# Fitting an antibody to a lipoyl-binding domain

The surface this antibody covers is a patch of short strands and loops, where small hydrophobic side chains lie among acidic ones and stretches of exposed backbone. The target is a bacterial lipoyl-binding domain-containing protein, and the binder is an Fv, a pair of heavy and light variable domains. All structures and outcomes here are computed rather than measured, so real binding may differ.

Target: MSTSDLLSEMPGSVVSIEKTVGDSVEADETILVIEAMKMEIPVAAPRAGKISTILVGPGDQISEGQKLAVIEF

Starting design: VH: QVQLVQSGAEVKKPGASVKVSCKASGYTFLSYGMHWVRQAPGQGLEWMGRINPYSGQTKYAPRLQDRVTMTRDTSTSTVYMELSSLRSEDTAVYYCAREDHGGSLDYWGQGTTVTVSS VL: DVVMTQSPLSLPVTLGQPASISCKSSQSFSSSYRRGRFHWFQQRPGQSPRRLIYKVSNRASGVPDRFSGSGSGTDFTLKISRVEAEDVGVYYCMQLDKGPATFGQGTRLEIK

Co-folded model of the target and the binder:
């Protein structure tokens, strides 16, 4: 079993979570949305897998490189 | 089976502090935010704040931010809400509630009655 | 802070008749992602609140299909197509945005 961390590429805040723990996702499927630089930026799965954890919620402040979720494949 | 079980009723004097616990079970504790909401007798719901149990990040209602502290213990899957400098208007039922990933409060604790009287 | 204003605050309804509850926010939810921040809760007498409608229009598990939610911008509505005795209680709208979450004042639904 392998896992991959979904990390934020920039600081910002969480707008929405589009998936839940246990959901299957395909590559490039949006898992959550952040607001950075006054834009809503989708954060997508890097590859197909199953979401094992989500570590942020709407309104949370996030830092560049922060772990947002863990995906299993 | 998701469960949120809160600590028992408290009677406090003005000026004291109270710390209410909320023990979570039946789900991955770190993956869901926890909110605290109170309800004074005969009144509506008042949001007090939330905590991200993974990061420990908190956000508090501005009216309460100088008196409220929320913490968690990840080893026991328990969140805590502490309210200091109690006044009679803090008499209420205090609820913990789990935030689902959509930002809604999907499971609620049974409530903890806090009575502040001299 | 976003102020959520409910109307009516008291709603007496005859069994079997429709009911409608309005909730207006002081700030607009301008994107589809941000509309997912609006929810409805029901509190029956003597009970903890429970989730009724999430993300504007999605019924929570176990909620009958006579409940529906709608709205956009600043205006949101909860409807009950045919009120039953078990629907007695107080209904709250709630928003969660980048700032503090807020609830409406509550609408007390009673059978007349």
């Amino acid at each position: 079993m392998s896992t991959s961390d979904l990390l934020s590429e920039m600081p910002g805040s969480v707008v929405s979570i589009e998936k839940t723990v246990g959901d299957s996702v395909e590559a490039d499927e949006t898992i959550l949305v952040i607001e950075a630089m006054k834009m809503e930026i989708p954060v997508a799965a890097p590859r197909a897998g199953k979401i094992s954890t989500i570590l942020v919620g709407p309104g949370d402040q996030i830092s560049e490189g922060q772990k947002l979720a863990v995906i299993e494949f | 089976q998701v469960q949120l079980v809160q600590s028992g009723a408290e009677v406090k004097k003005p000026g004291a502090s109270v710390k209410v616990s909320c023990k979570a079970s039946g789900y991955t504790f770190l993956s869901y935010g926890m909110h605290w909401v109170r309800q004074a007798p005969g009144q509506g719901l008042e949001w007090m704040g939330r905590i991200n149990p993974y990061s420990g990040q908190t956000k508090y209602a501005p009216r309460l931010q100088d008196r409220v502290t929320m913490t968690r213990d990840t080893s026991t899957s328990t969140v805590y809400m502490e309210l200091s400098s109690l006044r009679s208007e803090d008499t209420a039922v205090y609820y913990c509630a789990r935030e689902d990933h959509g930002g809604s409060l999907d499971y609620w604790g049974q409530g903890t009655t806090v009575t502040v009287s001299s | 802070d976003v102020v959520m204003t409910q109307s009516p605050l008291s709603l007496p309804v005859t069994l079997g008749q429709p009911a409608s509850i309005s909730c207006k926010s002081s700030q607009s939810f301008s994107s589809s992602y941000r509309r997912g921040r609006f929810h409805w809760f029901q509190q029956r007498p003597g009970q903890s609140p429970r989730r009724l409608i999430y993300k504007v229009s999605n019924r929570a598990s176990g909620v009958p299909d006579r409940f529906s939610g709608s709205g956009s911008g600043t205006d949101f509505t909860l409807k009950i197509s045919r009120v039953e005795a078990e629907d007695v209680g107080v209904y709250y709208c709630m928003q969660l945005d980048k700032g503090p979450a807020t609830f409406g004042q509550g609408t007390r639904l009673e059978i007349k």

Binder residues carry H: or L: for the heavy or light chain, and target residues have no prefix. Numbering is sequential along each chain. Each trial modifies the working design, the best so far.

## Trial 1: H:Ser31Arg

Problem: Is the antibody a worse binder after H:Ser31Arg than the starting design?

Solution: Yes, it is predicted to bind far worse. In CDR-H1, H:Ser31 hydrogen-bonds to the backbone of Ile54. With arginine there, no reliable pose emerges, perhaps because so long a side chain cannot fit close to the target strand. Serine stays.

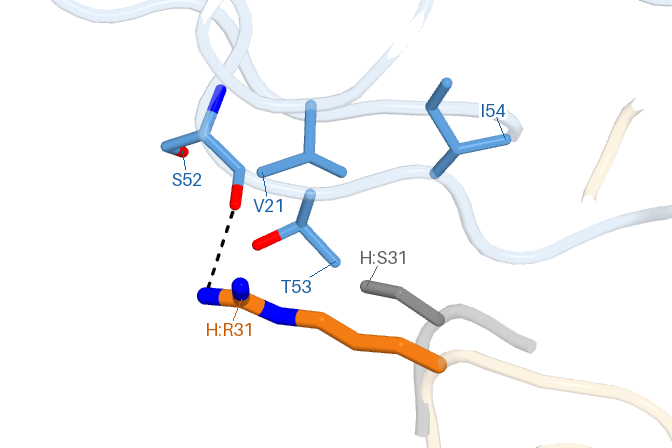
H:Ser31Arg near Thr53 and Ile54, with the old side chain gray, the new one orange and target residues blue. In every panel, a dashed line is a polar contact in that particular model; the text counts only contacts that most of the models share.

## Trial 2: H:Tyr54Phe + L:Tyr33His + L:Arg34Phe

Problem: Do these changes make a better or a worse binder?

Solution: A worse one, by prediction, so they are dropped. H:Phe54 keeps tyrosine's contact with Leu55. In CDR-L1, L:His33 retains Val33, trades Glu18 for Val15 and hydrogen-bonds to Ser16 and Glu40. L:Phe34 loses arginine's packing against Val15 and its salt bridges to Glu35 and Glu40. Leaving those acids without a positive partner plausibly contributes.

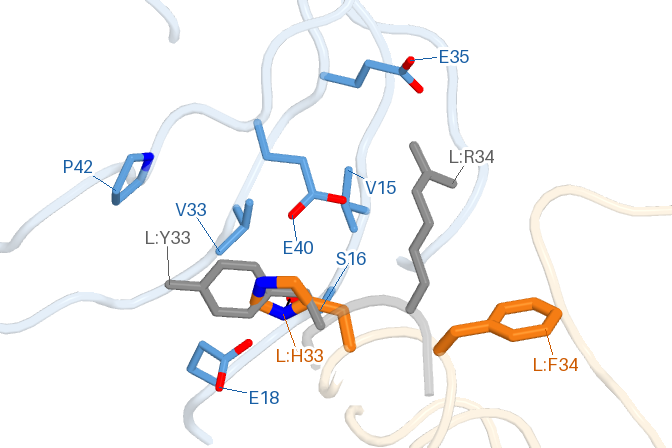
L:Tyr33His + L:Arg34Phe near Val15, Ser16, Glu35 and Glu40.

## Trial 3: H:Ser31Gly + H:Tyr54Val + H:Lys59Leu

Problem: Does this combination reduce affinity for the target?

Solution: Yes, predicted affinity falls sharply, and the set is discarded. Glycine removes the hydroxyl that bonds to Ile54, and valine replaces the ring resting on Leu55. H:Lys59 has no steady contact at this stage. The variant cannot be placed with confidence, so the cause remains uncertain.

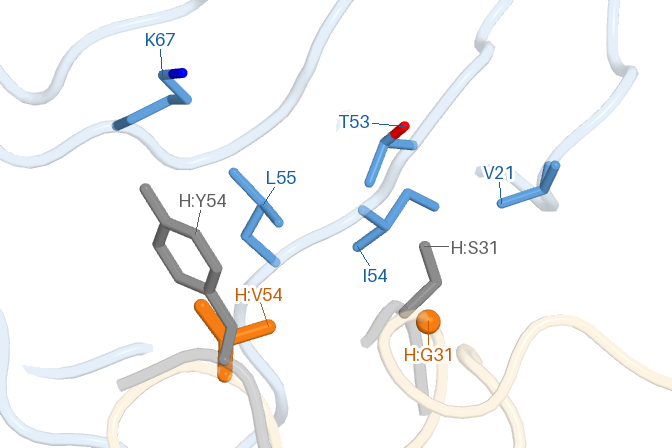
H:Ser31Gly + H:Tyr54Val near Ile54 and Leu55.

## Trial 4: H:Tyr32Phe + H:Gly102Met + H:Gly103Val

Problem: How does binding shift, if at all, with this variant?

Solution: Modelled binding shifts downward. All three original residues only graze the target. In CDR-H3, H:Met102 reaches Glu18 and Lys19, while H:Phe32 and H:Val103 find no lasting partner. Neighbouring H:His101 stops packing against Thr20 and Val21, suggesting that added bulk disturbs the loop. The working design stands.

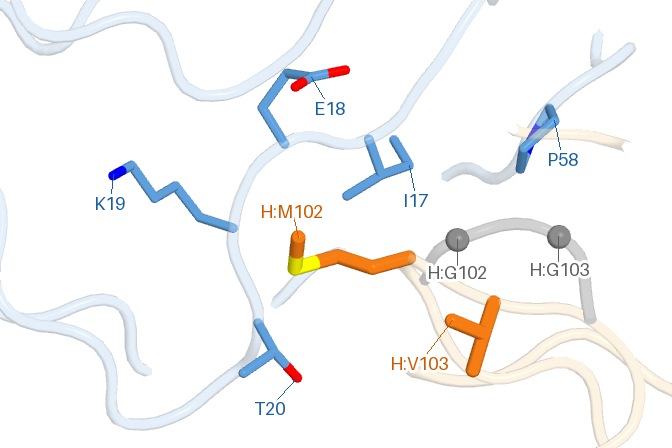
H:Gly102Met + H:Gly103Val near Glu18, Lys19 and Pro58.

## Trial 5: H:His101Phe + L:Tyr33Arg + L:Asp97Glu

Problem: Do these changes hurt or help binding?

Solution: They hurt predicted binding badly and are dropped. H:His101 nestles among Ile17, Thr20, Val21 and Ile54, making a hydrogen bond to Thr20 that a phenyl ring cannot supply. L:Tyr33 lies against Glu18 and Val33, whereas L:Asp97 has no steady contact. Without a trustworthy new pose, the loss cannot be traced further.

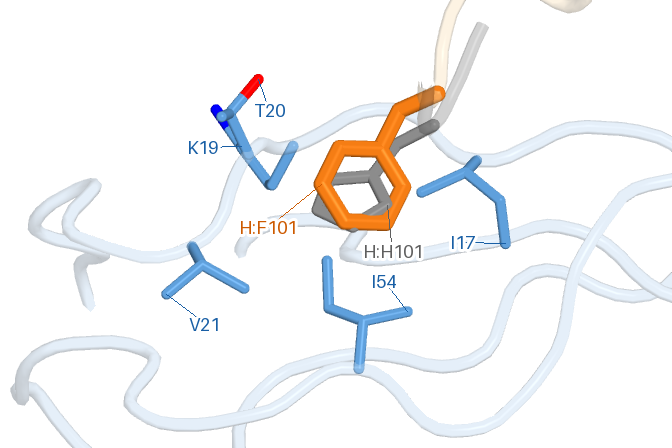
H:His101Phe among Ile17, Thr20, Val21 and Ile54.

## Trial 6: H:Asn52His + H:Gln57His + L:Lys98Asn

Problem: Is this variant a worse binder than the working design?

Solution: Yes, it is expected to bind much worse, and it is set aside. In CDR-H2, H:Asn52 hydrogen-bonds to Asp60 and the Leu55 backbone, and H:Gln57 to the Gln61 backbone. L:Lys98 has no regular partner. Histidine rings may not reproduce the amides' geometry, though the new pose is too uncertain to tell.

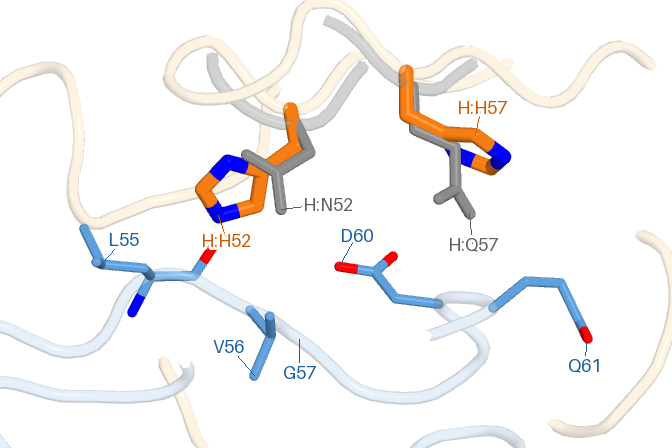
H:Asn52His + H:Gln57His near Leu55, Asp60 and Gln61.

## Trial 7: L:Phe29Leu + L:Gly36Asn + L:Leu96Asn

Problem: Do these light-chain changes give a better or a worse binder?

Solution: A better one, as computed, and all three enter the working design. None of these positions steadily touches the target before or after, so the effect may come through loop shape. L:Arg34 gains a salt bridge to Glu18 and packing against Ser16 and Val33. Meanwhile H:His101 loses Val21, L:Tyr33 loses Glu18, and L:Ser31 loses its hydrogen bond to Glu40.

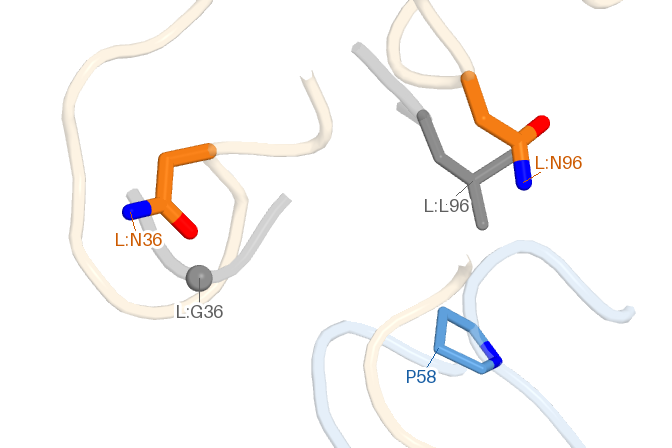
L:Gly36Asn + L:Leu96Asn with Pro58.

## Trial 8: H:Asn52Asp + H:Asp100Phe + L:Arg37Lys

Problem: Do these changes reduce affinity?

Solution: Yes, modelled affinity drops steeply, and none is kept. Aspartate at H:52 would put a negative charge beside Asp60 and remove a hydrogen-bond donor. Lysine may not mimic L:Arg37, which bonds to the Val15 backbone and leans on Pro58. H:Asp100 has no steady contact. These explanations are tentative because no dependable pose results.

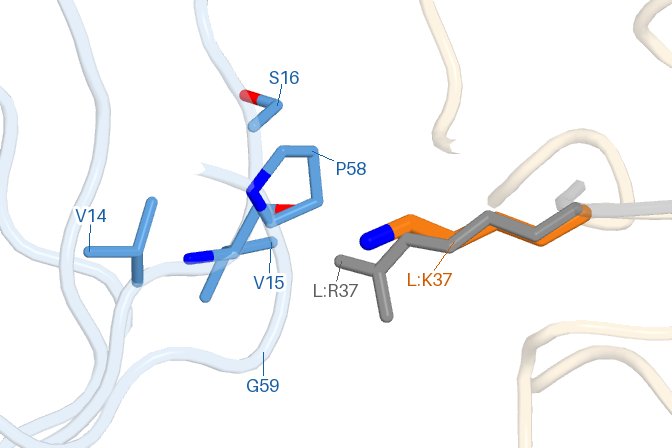
L:Arg37Lys, laid onto the earlier design's pose, near Val15 and Pro58.

## Trial 9: H:Gly33Ile + L:Arg35Glu + L:Pro100Arg

Problem: Which way, if any, does binding move with this set?

Solution: Predicted binding moves upward, and all three changes carry forward. H:Ile33 packs against Gly57, where glycine offered nothing. Nearby, H:Arg50 gains a hydrogen bond to the Pro58 backbone, H:Gln57 meets Asp60 and H:Lys59 meets Gly59. L:Arg100, like the proline, makes no steady contact.

Replacing L:Arg35 costs the Val15 packing and the salt bridges to Glu35 and Glu40 that it makes in the preceding model, and L:Arg34 gives up its recent gains. A closer fit around Gly57 to Asp60 may outweigh these losses, but no single change can take the credit.

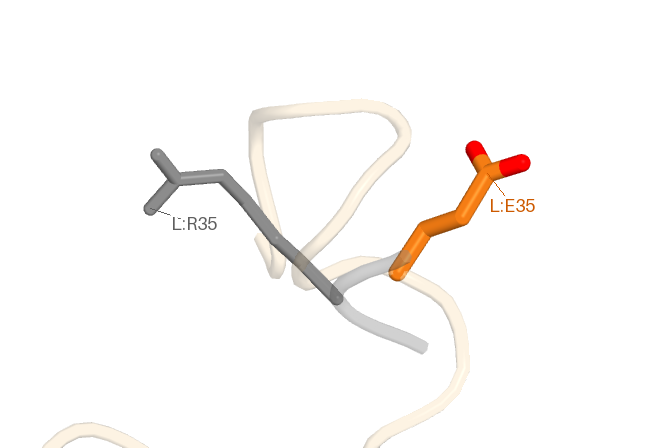
L:Arg35Glu, with the old binder laid onto the new pose and no target residue close enough to draw.

## Trial 10: L:Gly99Glu

Problem: Does L:Gly99Glu hurt or help?

Solution: It hurts computed binding severely. In CDR-L3, L:Gly99 makes a backbone-to-backbone hydrogen bond with Pro58, which glutamate loses. Glycine's small size and flexibility probably permit that close approach. New contacts elsewhere, including a salt bridge from L:Lys98 to Glu35, do not compensate. Glycine stays.

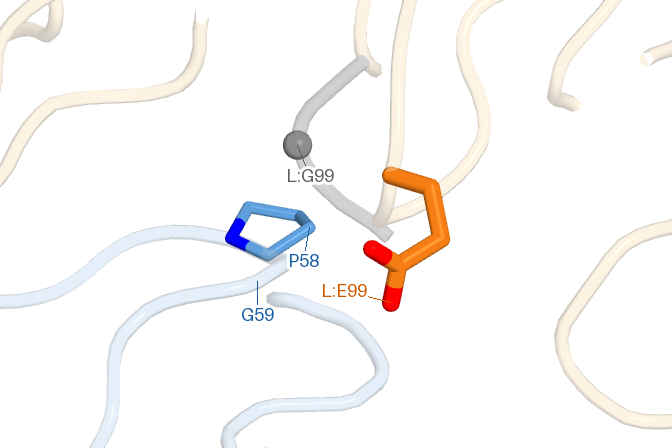
L:Gly99Glu beside Pro58 and Gly59.

## Trial 11: H:Ser31Asp + H:Arg50Ile + L:Tyr33Phe

Problem: Does the antibody bind worse after these changes?

Solution: Yes, far worse in the prediction, so they are discarded. Isoleucine cannot replace the salt bridge from H:Arg50 to Asp60 or its hydrogen bond to Pro58. Also gone are the hydroxyls of H:Ser31, which bonds to Ile54, and L:Tyr33, which sits against Glu18, Val33 and Glu40. Any of these could matter, and the variant has no convincing pose.

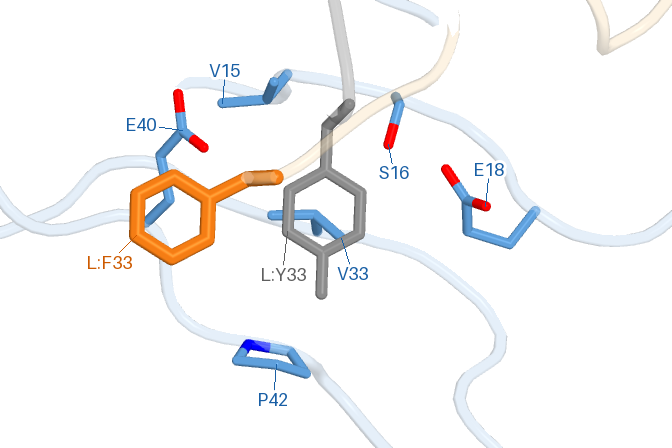
L:Tyr33Phe, laid onto the earlier design's pose, near Glu18, Val33 and Glu40.

## Trial 12: H:Leu30Ile + H:Ser31Glu + H:Gln57Glu

Problem: Is the result a better or a worse binder?

Solution: A much worse one, as modelled. H:Ile30 turns a glancing contact with Leu55 into packing, but H:Glu31 rests on Thr53 and loses the Ile54 hydrogen bond. H:Glu57 keeps its bond to Gln61 while bringing negative charge close to Asp60, a likely source of repulsion. H:His101 also loses Ile17. The working design is unchanged.

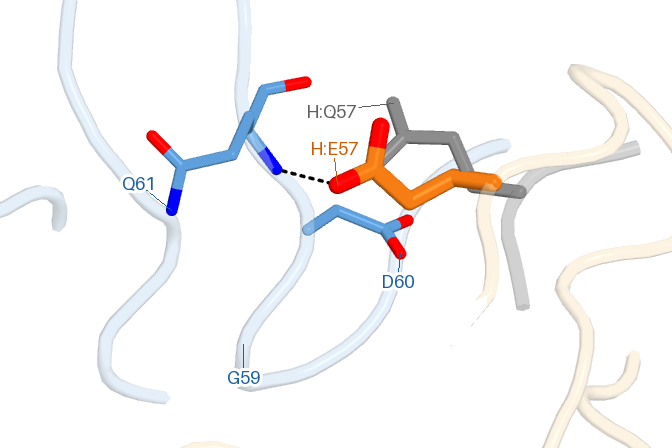
H:Gln57Glu beside Gly59, Asp60 and Gln61.

## Trial 13: H:Ser31Met + H:Glu99Val + H:His101Ile

Problem: Does this combination lower affinity?

Solution: Yes, expected affinity is far lower, and the set is dropped. H:Met31 touches Val21 and Thr53 but forfeits the Ile54 bond. H:Ile101 meets only Lys19 and Thr20, without histidine's hydrogen bond. H:Val99 packs against Pro58, which glutamate only brushed, and CDR-H3 gains other hydrogen bonds to Thr20 and Ile17. These apparently cannot replace the original fit.

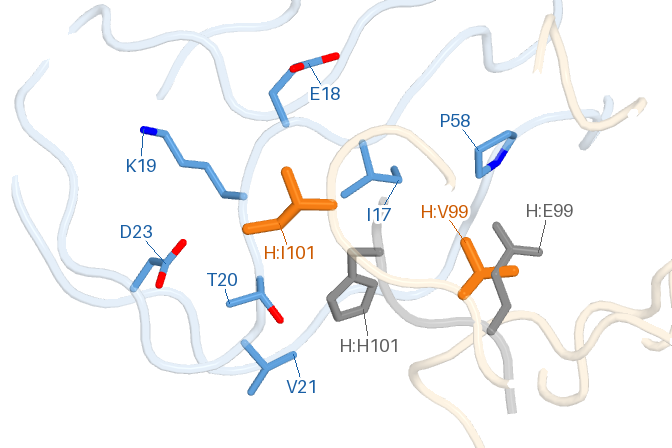
H:Glu99Val + H:His101Ile near Lys19, Thr20 and Pro58.

## Trial 14: H:Ser31Leu + H:His101Gln + L:Tyr33Lys

Problem: How does binding shift with these changes?

Solution: It is predicted to shift far downward, so none carries forward. Leucine cannot make serine's bond to Ile54. Flexible side chains replace the histidine ring beside Thr20 and the tyrosine ring beside Val33. Lost shape complementarity is plausible, but there is no reliable pose to confirm it.

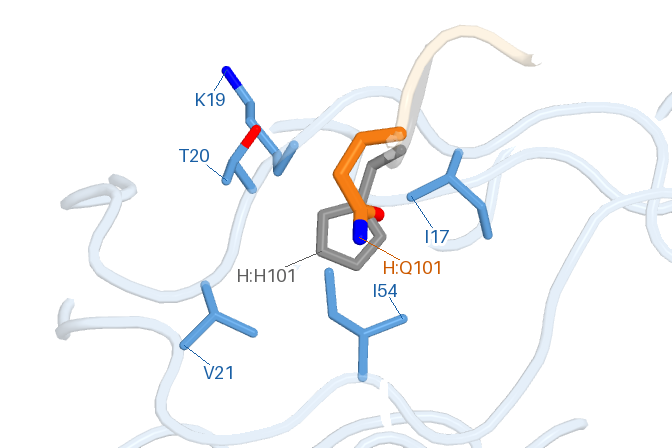
H:His101Gln among Ile17, Thr20, Val21 and Ile54.

## Trial 15: L:Arg37Leu

Problem: Does L:Arg37Leu hurt or help binding?

Solution: It helps predicted binding and joins the working design. By now L:Arg37 only packs against Pro58, and leucine does the same. A nonpolar side chain may suit the proline ring by avoiding a partly buried charge. The contacts alone do not explain the gain, since none is added and L:Tyr33 loses Glu40.

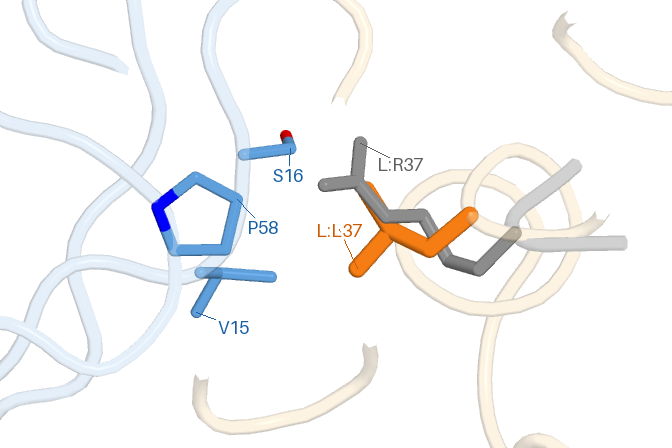
L:Arg37Leu near Val15, Ser16 and Pro58.

## Trial 16: H:Tyr32Asn

Problem: Is the antibody a worse binder after H:Tyr32Asn?

Solution: No, it is predicted to bind about the same. H:Tyr32 only skims Val21, and asparagine makes no steady contact, so the ring seems to contribute little. With no clear gain, tyrosine stays.

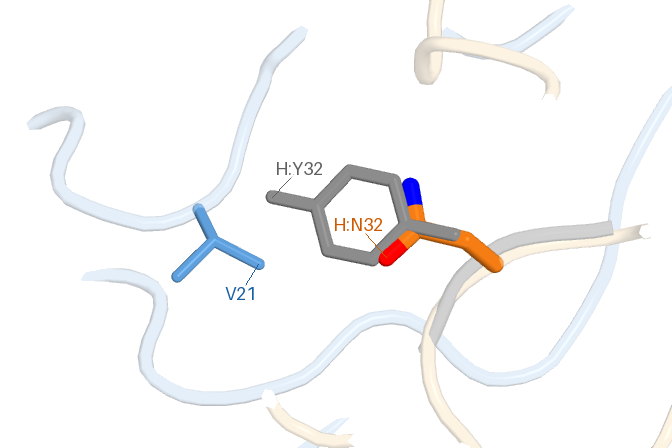
H:Tyr32Asn near Val21.

## The final design

The best design comes from trial 15 and carries H:Gly33Ile + L:Phe29Leu + L:Arg35Glu + L:Gly36Asn + L:Arg37Leu + L:Leu96Asn + L:Pro100Arg. It is predicted to bind far better than the start, with a confidently modelled interface.

Final sequence: VH: QVQLVQSGAEVKKPGASVKVSCKASGYTFLSYIMHWVRQAPGQGLEWMGRINPYSGQTKYAPRLQDRVTMTRDTSTSTVYMELSSLRSEDTAVYYCAREDHGGSLDYWGQGTTVTVSS VL: DVVMTQSPLSLPVTLGQPASISCKSSQSLSSSYRENLFHWFQQRPGQSPRRLIYKVSNRASGVPDRFSGSGSGTDFTLKISRVEAEDVGVYYCMQNDKGRATFGQGTRLEIK

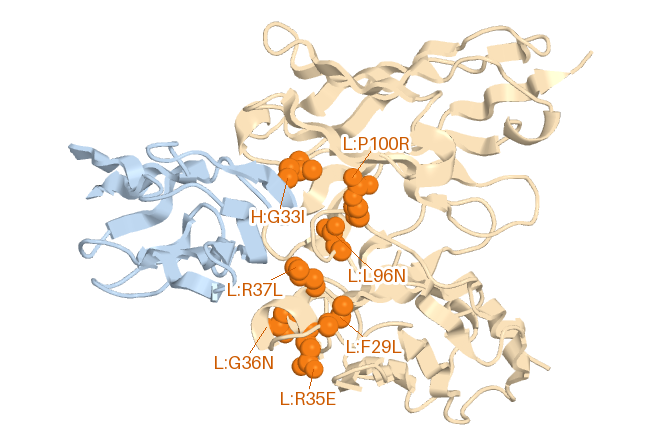
The final complex, with the target pale blue, the binder pale orange and side chains that differ from the start as orange spheres.

## What this target wants

The predictions favor a close fit along Ile54 to Gln61, with hydrogen bonds to the exposed backbone. Single changes support a small serine at H:31, glycine at L:99 and nonpolar leucine at L:37 against Pro58. H:Arg50 and H:Asn52 offer Asp60 a positive charge and a hydrogen bond, H:Gln57 and H:Lys59 bond to backbone, and H:Ile33 and H:Tyr54 cover Gly57 and Leu55.

Beyond that stretch, the models favor a hydrogen-bonding ring, H:His101, beside Thr20, the aromatic L:Tyr33 against Glu18 and Val33, and positive L:Arg34 facing Glu35 and Glu40, with L:Ser31 also bonding to Glu40. Except for the three positions tested singly, these preferences rest on contacts and combined changes, so they are less certain.

The predictions argue against bulk at H:31, glutamate at L:99, acidic side chains near Asp60, and crowding the CDR-H3 glycines. New contacts are no reason to accept a change that breaks a close backbone hydrogen bond.